Target, an unannotated protein from a freshwater metagenome: MIKNGIATYPVLGVSIDMKYEGDGALISKSDKAILPGGPAALAGLKGGDIITKFEGRTINSAEELIVAIRAKSVGDKAVLTYIRNGVTSTATVTLQAGK

Starting nanobody binder, numbered sequentially: EVQLLESGGGLVQPGGSLRLSCAASGRTFSLLDIGWFRQAPGKGREFVATILWSGTTTYYGDSVKGRFTISRDNSKNTAYLQMNSLRAEDTAVYYCAAVFMDYGGPGDPELYSYWGQGTQVTVSS

This is the structural model for those sequences.
Amino acid sequence: MIKNGIATYPVLGVSIDMKYEGDGALISKSDKAILPGGPAALAGLKGGDIITKFEGRTINSAEELIVAIRAKSVGDKAVLTYIRNGVTSTATVTLQAGK
Amino acid sequence: EVQLLESGGGLVQPGGSLRLSCAASGRTFSLLDIGWFRQAPGKGREFVATILWSGTTTYYGDSVKGRFTISRDNSKNTAYLQMNSLRAEDTAVYYCAAVFMDYGGPGDPELYSYWGQGTQVTVSS
């Protein structure tokens, strides 16, 4: 979040495990990796989910996910694809302002 | 992969100042949130400060608020911790840490993916 009148930026409300070496962006497995009340929480995402697409774009790394989120606007809906326990699912999030 | 190297630690008298540096390798520094944590002997890691990737949002632990200032220079891939009005209780190994977080939850070390090796700060008369 940018303070003192500076424009806010869109967030998904997750912490990413940067040491994950597989394809996709792994949400950290910590129970603190999902911001309570944030876009990911409201869409049912959980720690340990691997995000593999964002708005139709394949996500191969944490960096690609972060760049993709930052290209959106606060309030945008975004469809993402994730893997949980080997099962692929989709979720729709509504991006919120970063604090 | 990101590697972090702290520097600037040392011995200083109470009331003195030190500036710690955290140099990062790789081109992803501008995407990273950077935190400083410290660990005194026999204690757990304590949150000191975080600066978000944008460089404008900062968080401080209650014990250092008003005395320490975190900053970053993305052109040098480096974050800094300016420590003023140092006290004996600031004696610790200071670690920088980095993560891609897209929200401000800065105080929990388990959320940080990359850690430096630490630099010793000793405040003693």

All structures and binding effects here are inferred by computation, not observed in experiments.

## Trial 1: T57S

The binder's T57, in CDR2, only grazes target K99. If the binder carried T57S, would its binding get stronger?

Prediction: No, it would stay about the same. Serine brushes target Y9 and K99, so the missing methyl group probably contributes little. The starting sequence remains the working design.

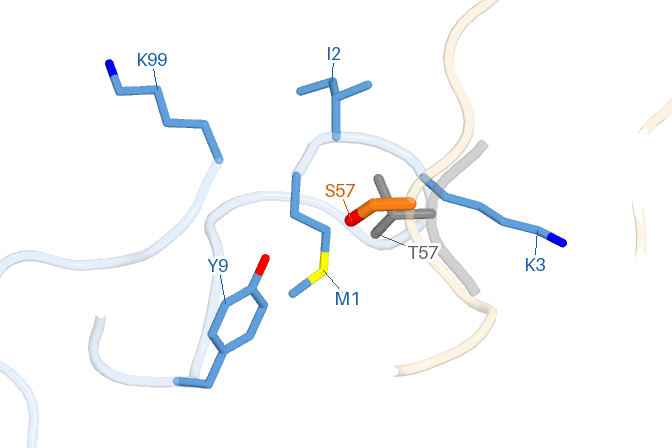
T57S near target Y9 and K99, with the old side chain gray, the new one orange and target residues blue. Each close-up shows one of several predicted models, with close polar atoms joined by dashes; the text counts only contacts that most of the models share.

## Trial 2: D102G

The binder's D102, in CDR3, rests against target V11 and L12 and hydrogen-bonds to the backbone of L12, G13 and V14. Is a colleague right that the D102G variant binds more poorly than the working design?

Prediction: Yes, far more poorly. No reliable bound arrangement emerges. Aspartate's carboxylate can accept hydrogen bonds from a loop's backbone amides, and glycine likely forfeits that anchor.

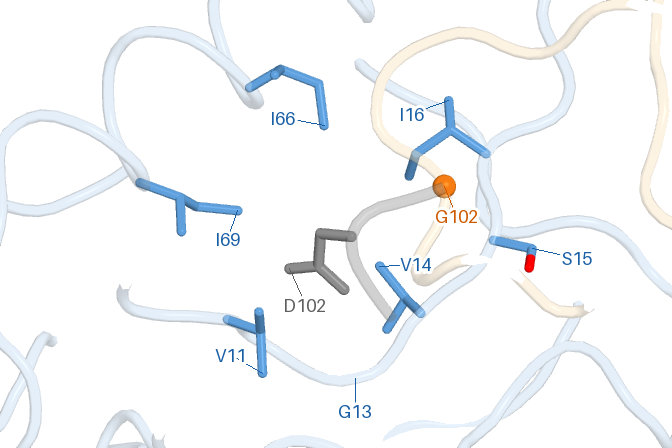
D102G, laid onto the earlier design's pose, near target V11, G13 and V14.

## Trial 3: D102Y

D102Y puts an aromatic ring where the binder's aspartate bonds to target L12, G13 and V14. Is the binder improved by it?

Prediction: It appears not; binding worsens greatly. The variant finds no dependable placement. Tyrosine can form hydrogen bonds, but probably cannot mimic a compact carboxylate in this loop.

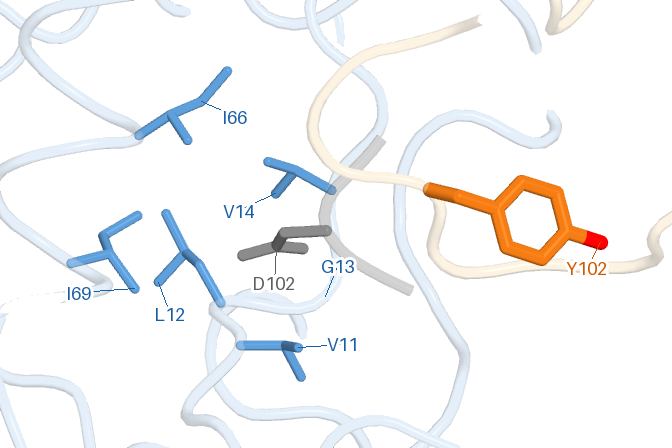
D102Y near target V11, L12, G13 and V14.

## Trial 4: D102S and Y103L

Next to the loop-binding D102, the binder's Y103 lies against target G13, V14 and L35 and hydrogen-bonds to the K32 backbone. Would D102S with Y103L hurt the binder's grip?

Prediction: Yes, it would weaken binding sharply. The complex cannot be modelled with confidence. Losing the aspartate could suffice as an explanation, leaving leucine's effect unknown.

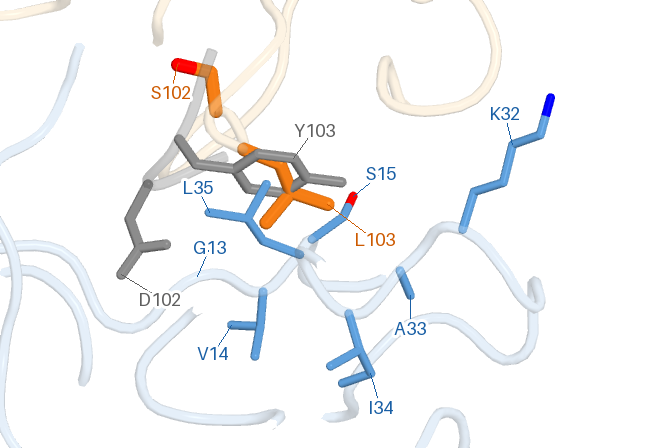
D102S and Y103L near target G13, V14, K32 and L35.

## Trial 5: Y103D

Y103D exchanges the binder's ring beside target G13, V14 and L35 for a short acid. Is it harmful or helpful to the complex?

Prediction: Neither; roughly neutral. Aspartate keeps touching target L35 and hydrogen-bonds to S15, while binder D102 and S113 gain bonds to target G13 and K19. These may offset the lost ring. The working design is unchanged.

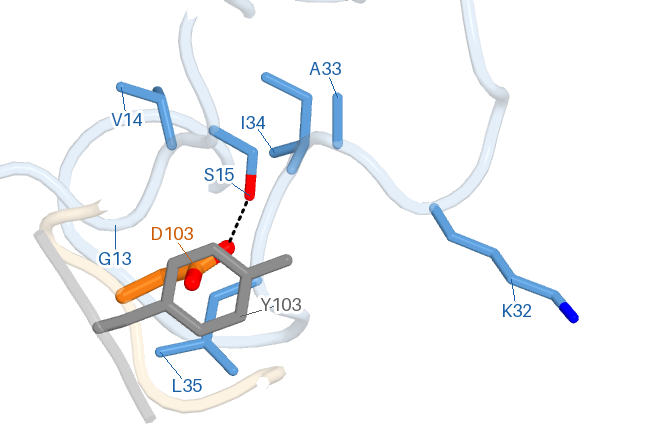
Y103D near target V14, S15 and L35.

## Trial 6: D102Y and L111T

In the binder's CDR3, D102 holds the target's V11–V14 loop, and L111 leans on target K32 and A33. What is the expected binding outcome of D102Y with L111T?

Prediction: Probably diminished binding. The binder shifts, its tyrosine meets target K99, and threonine makes no lasting contact. Binder D108 also loses its salt bridge to target K32. The missing aspartate is again a likely cause, though the contacts do not explain why the drop is smaller than with D102Y alone.

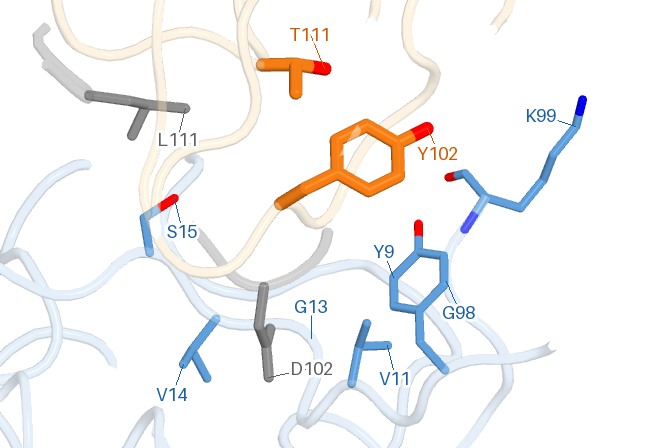
D102Y and L111T, with target V11, V14 and K99.

## Trial 7: T28L

The binder's T28, in CDR1, sits against E63 on a target helix. If the binder carried T28L, would its binding get stronger?

Prediction: Yes, it would. Leucine touches the same residue, so the contacts offer little explanation, although a nonpolar side chain may fit better along the glutamate's hydrocarbon stem. T28L joins the working design.

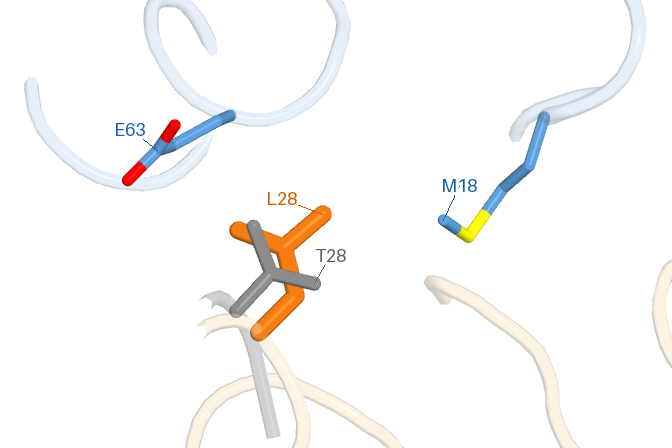
T28L near target M18 and E63.

## Trial 8: S54T

The binder's S54, in CDR2, has no consistent contact with the target. Is it true that the S54T variant binds more poorly than the working design?

Prediction: No, it binds more strongly. Threonine reaches target Y9, plausibly because its extra methyl group can rest on the aromatic ring. S54T is carried forward alongside T28L.

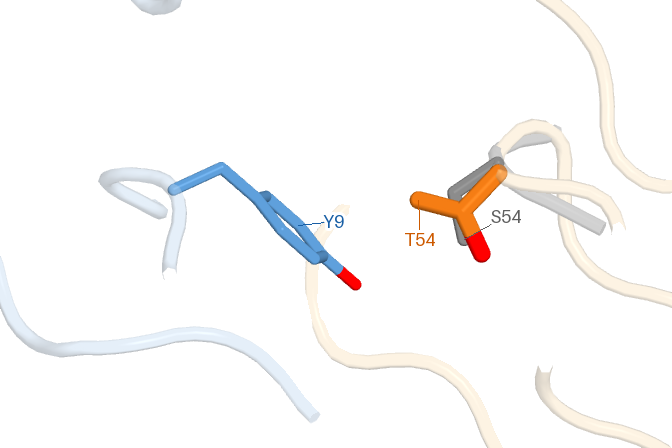
S54T beside target Y9.

## Trial 9: L28F and S113G

Binder L28 touches target E63, while binder S113, in CDR3, lies against target M18 and hydrogen-bonds to its backbone. Is the binder improved by L28F with S113G?

Prediction: It appears not; binding becomes much worse. Phenylalanine still meets E63, but glycine gives up M18 and only skims target K19. Binder E110 also loses its hydrogen bond to target S30. Removing the serine may loosen CDR3, but the two replacements cannot be judged separately.

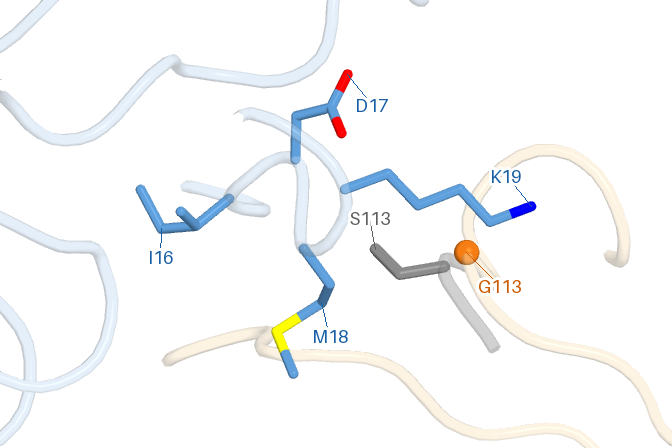
S113G near target M18 and K19.

## Trial 10: Y103D

Binder Y103 still contacts target G13, V14, K32 and L35, but the working design now contains L28 and T54. Would Y103D hurt its grip?

Prediction: Yes, it would weaken binding. Aspartate touches target V11 and L35 without the S15 hydrogen bond it made in trial 5, so the lost ring may go uncompensated. A replacement's effect can depend on the surrounding sequence.

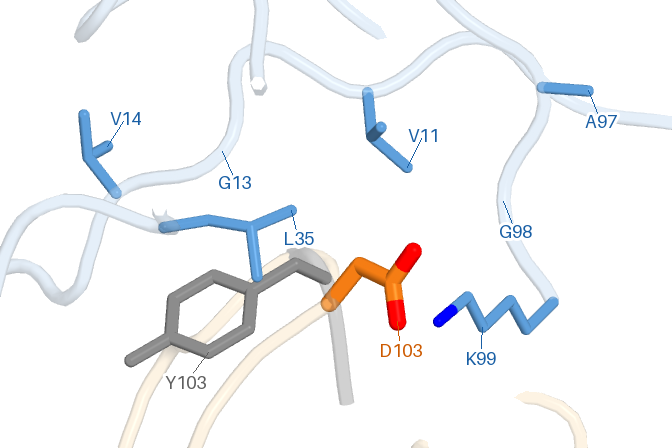
Y103D near target V11, V14 and L35.

## Trial 11: S30Y and D102I

The binder's S30, in CDR1, lightly touches target R70, and its D102 bonds to the target's L12–V14 backbone. Is S30Y with D102I harmful or helpful?

Prediction: Harmful, and severely so. The binder moves, with tyrosine hydrogen-bonding to target E63 and isoleucine lying against target Y9. Isoleucine's side chain cannot form hydrogen bonds, so losing the loop anchor probably outweighs any gain, though neither replacement is tried alone.

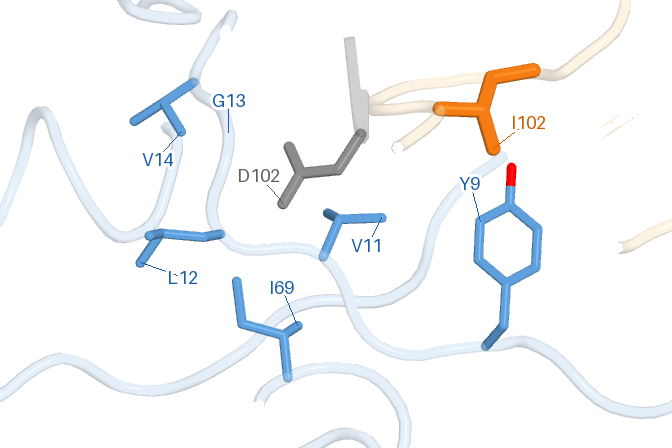
D102I near target Y9 and the V11–V14 loop.

## Trial 12: Y59S

The binder's Y59, in CDR2, makes only glancing contact with target K99. What is the expected binding outcome of Y59S?

Prediction: Probably diminished binding. Serine has no persistent contact with the target. Even a light touch between an aromatic ring and lysine's long side chain may be useful.

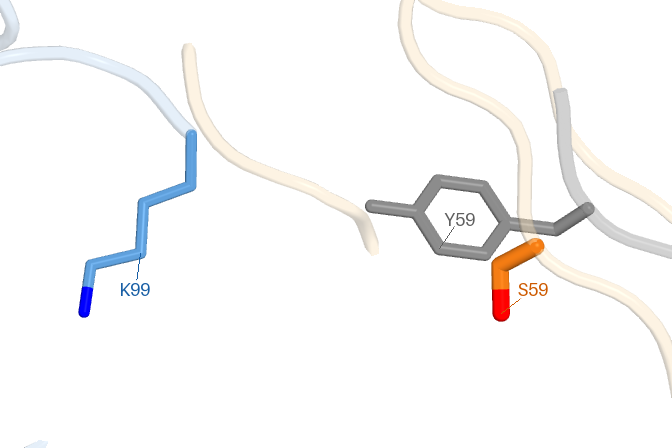
Y59S near target K99.

## Trial 13: L28P and Y103H

Binder L28 rests on target E63, and binder Y103 contacts target G13, V14, L35 and the K32 backbone. If the binder carried L28P and Y103H, would its binding get stronger?

Prediction: Yes, it would. Proline stays against E63, while histidine keeps the K32 bond and adds hydrogen bonds to the backbone of V14 and L35. The binder resettles, and its D33 forms a salt bridge with target R70, although its T54 leaves target Y9 and its F100 loses a backbone bond to target I16.

Proline may stiffen CDR1, and histidine's smaller polar ring may suit the exposed backbone, but neither can take sole credit. Both enter the working design.

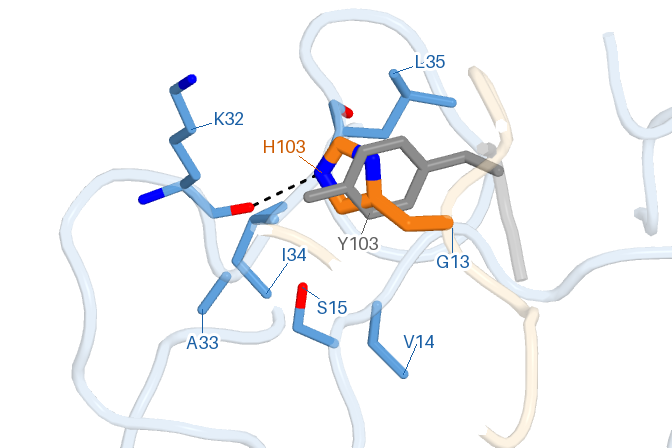
Y103H near target V14, K32 and L35.

## Trial 14: F100L

The binder's F100, in CDR3, nestles among target M18, A62, E63 and I66. Is a colleague right that the F100L variant binds more poorly than the working design?

Prediction: Yes, much more poorly. Leucine keeps those neighbours and gains a backbone bond to target I16, but binder L31 and D33 lose their bonds to target R70. The larger, flat ring may fill this mostly nonpolar patch in a way that positions the rest of the binder.

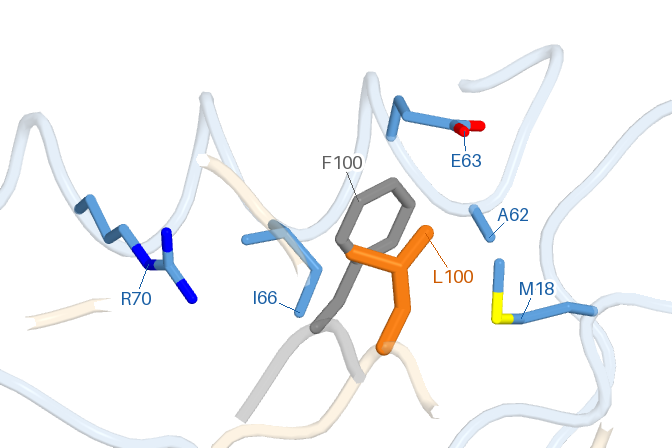
F100L among target M18, A62, E63 and I66.

## Trial 15: L52D

The binder's L52, in CDR2, lies against target Y9. Is the binder improved by L52D?

Prediction: It appears not; binding falls steeply. Aspartate hydrogen-bonds to Y9, but the binder shifts, losing bonds to target R70 and contact with K99. The new bond probably cannot repay the cost of placing a charge where leucine covered the ring.

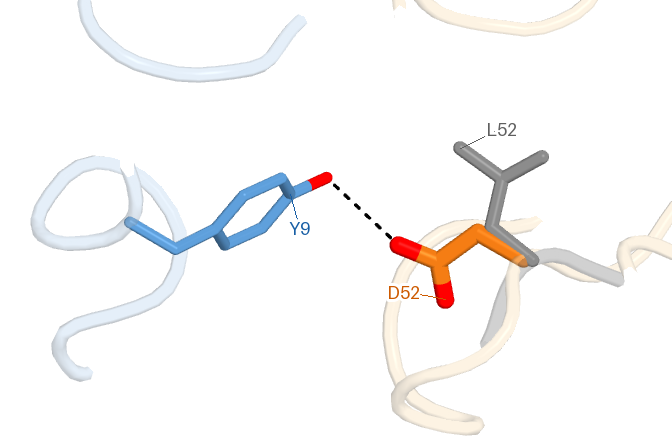
L52D near target Y9, with the old binder laid onto the new pose.

## Trial 16: T57S and F100L

Binder T57 now has no regular target contact, while binder F100 sits between target M18 and the helix bearing I66. Would T57S with F100L hurt the binder's grip?

Prediction: Yes, it would weaken binding. Serine grazes target Y9 and K99, and leucine occupies the ring's patch. The binder shifts and its D33 loses the salt bridge to target R70. F100L is the likely cause, though the drop is smaller than with that replacement alone.

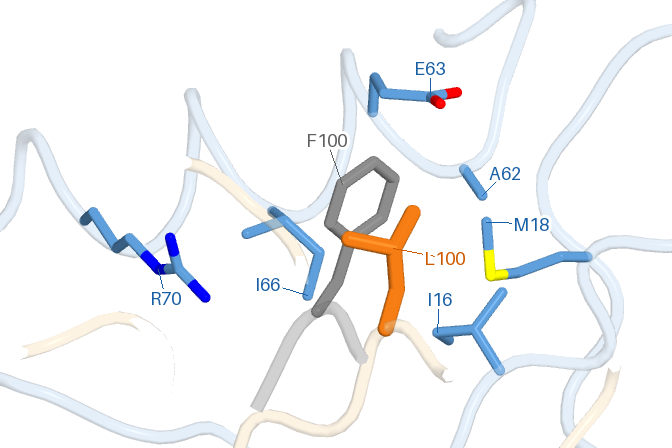
F100L near target I16, M18, I66 and R70.

## Trial 17: F100L and G104A

Binder F100 contacts target M18, A62, E63 and I66, and binder G104, also in CDR3, just brushes target Y9. Is F100L with G104A harmful or helpful?

Prediction: Harmful. Leucine retains the ring's neighbours and alanine skims target L35, but the binder moves and again loses its bonds to target R70. This echoes the other F100L variants, without a clear reason why the penalty is milder than in trial 14.

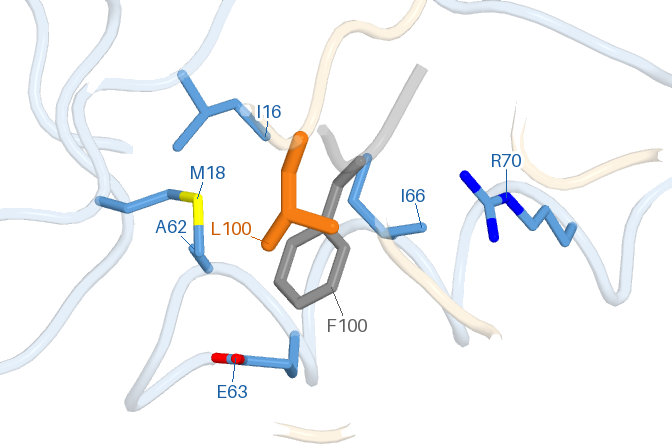
F100L with target M18, E63, I66 and R70.

## Trial 18: D33R and T56F

The binder's D33, in CDR1, forms a salt bridge with target R70, while its T56, in CDR2, has no stable target contact. What is the expected binding outcome of D33R with T56F?

Prediction: Probably greatly diminished binding. The binder is displaced, with phenylalanine reaching target A7 and arginine holding no contact. Reversing the charge opposite R70 plausibly turns attraction into repulsion, although T56F may contribute too.

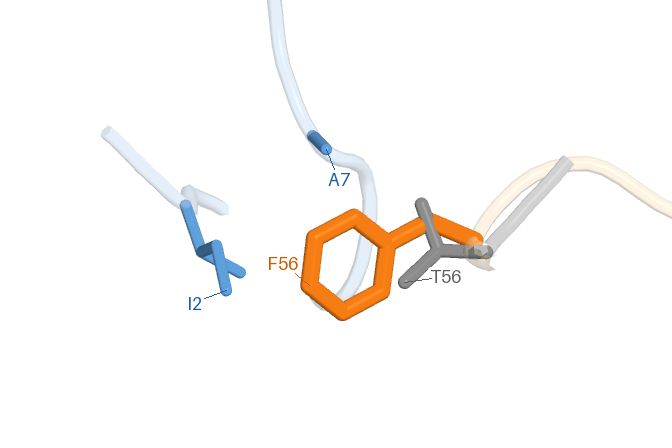
T56F near target I2 and A7, with the old binder laid onto the new pose.

## Trial 19: Y59D

Binder Y59 now rests against target K99. If the binder carried Y59D, would its binding get stronger?

Prediction: No, it would weaken drastically instead. Despite its opposite charge, aspartate forms no lasting contact with the lysine. As with serine, the side chain may be too short to replace the ring.

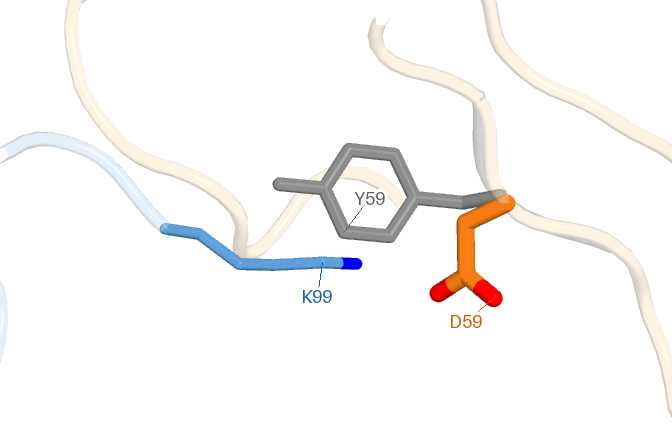
Y59D near target K99, with the old binder laid onto the new pose.

## What this target wants

The best design comes from trial 13. It differs from the start by T28P, S54T and Y103H, and is predicted to bind far better, with a confidently modelled interface.

Final sequence: EVQLLESGGGLVQPGGSLRLSCAASGRPFSLLDIGWFRQAPGKGREFVATILWTGTTTYYGDSVKGRFTISRDNSKNTAYLQMNSLRAEDTAVYYCAAVFMDHGGPGDPELYSYWGQGTQVTVSS

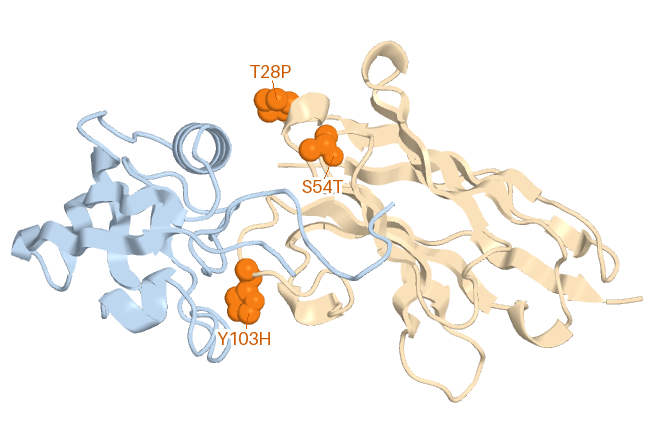
The final complex, with the target pale blue, the binder pale orange and the side chains that differ from the start as orange spheres.

The predictions favor aspartate at binder position 102, bonded to the backbone of the target's L12–V14 loop. Beside it they favor a ring at 103 against target V14 and L35, with histidine preferred when accompanied by proline at 28, next to target E63.

They also favor phenylalanine at binder position 100 between target M18 and I66, leucine at 52 against target Y9, and tyrosine at 59 against target K99. Threonine at 54 is preferred to serine, although its Y9 contact does not persist. The final model pairs binder D33 with target R70, and binder D108 and E110 with target K32, suggesting that those acids are worth keeping.

The predictions argue against replacing binder D102, shrinking F100, or putting short polar side chains at 52 or 59. Arginine at 33 and glycine at 113 also look risky, though each appears only with another replacement. A new hydrogen bond is not enough if the binder gives up its other contacts to make it.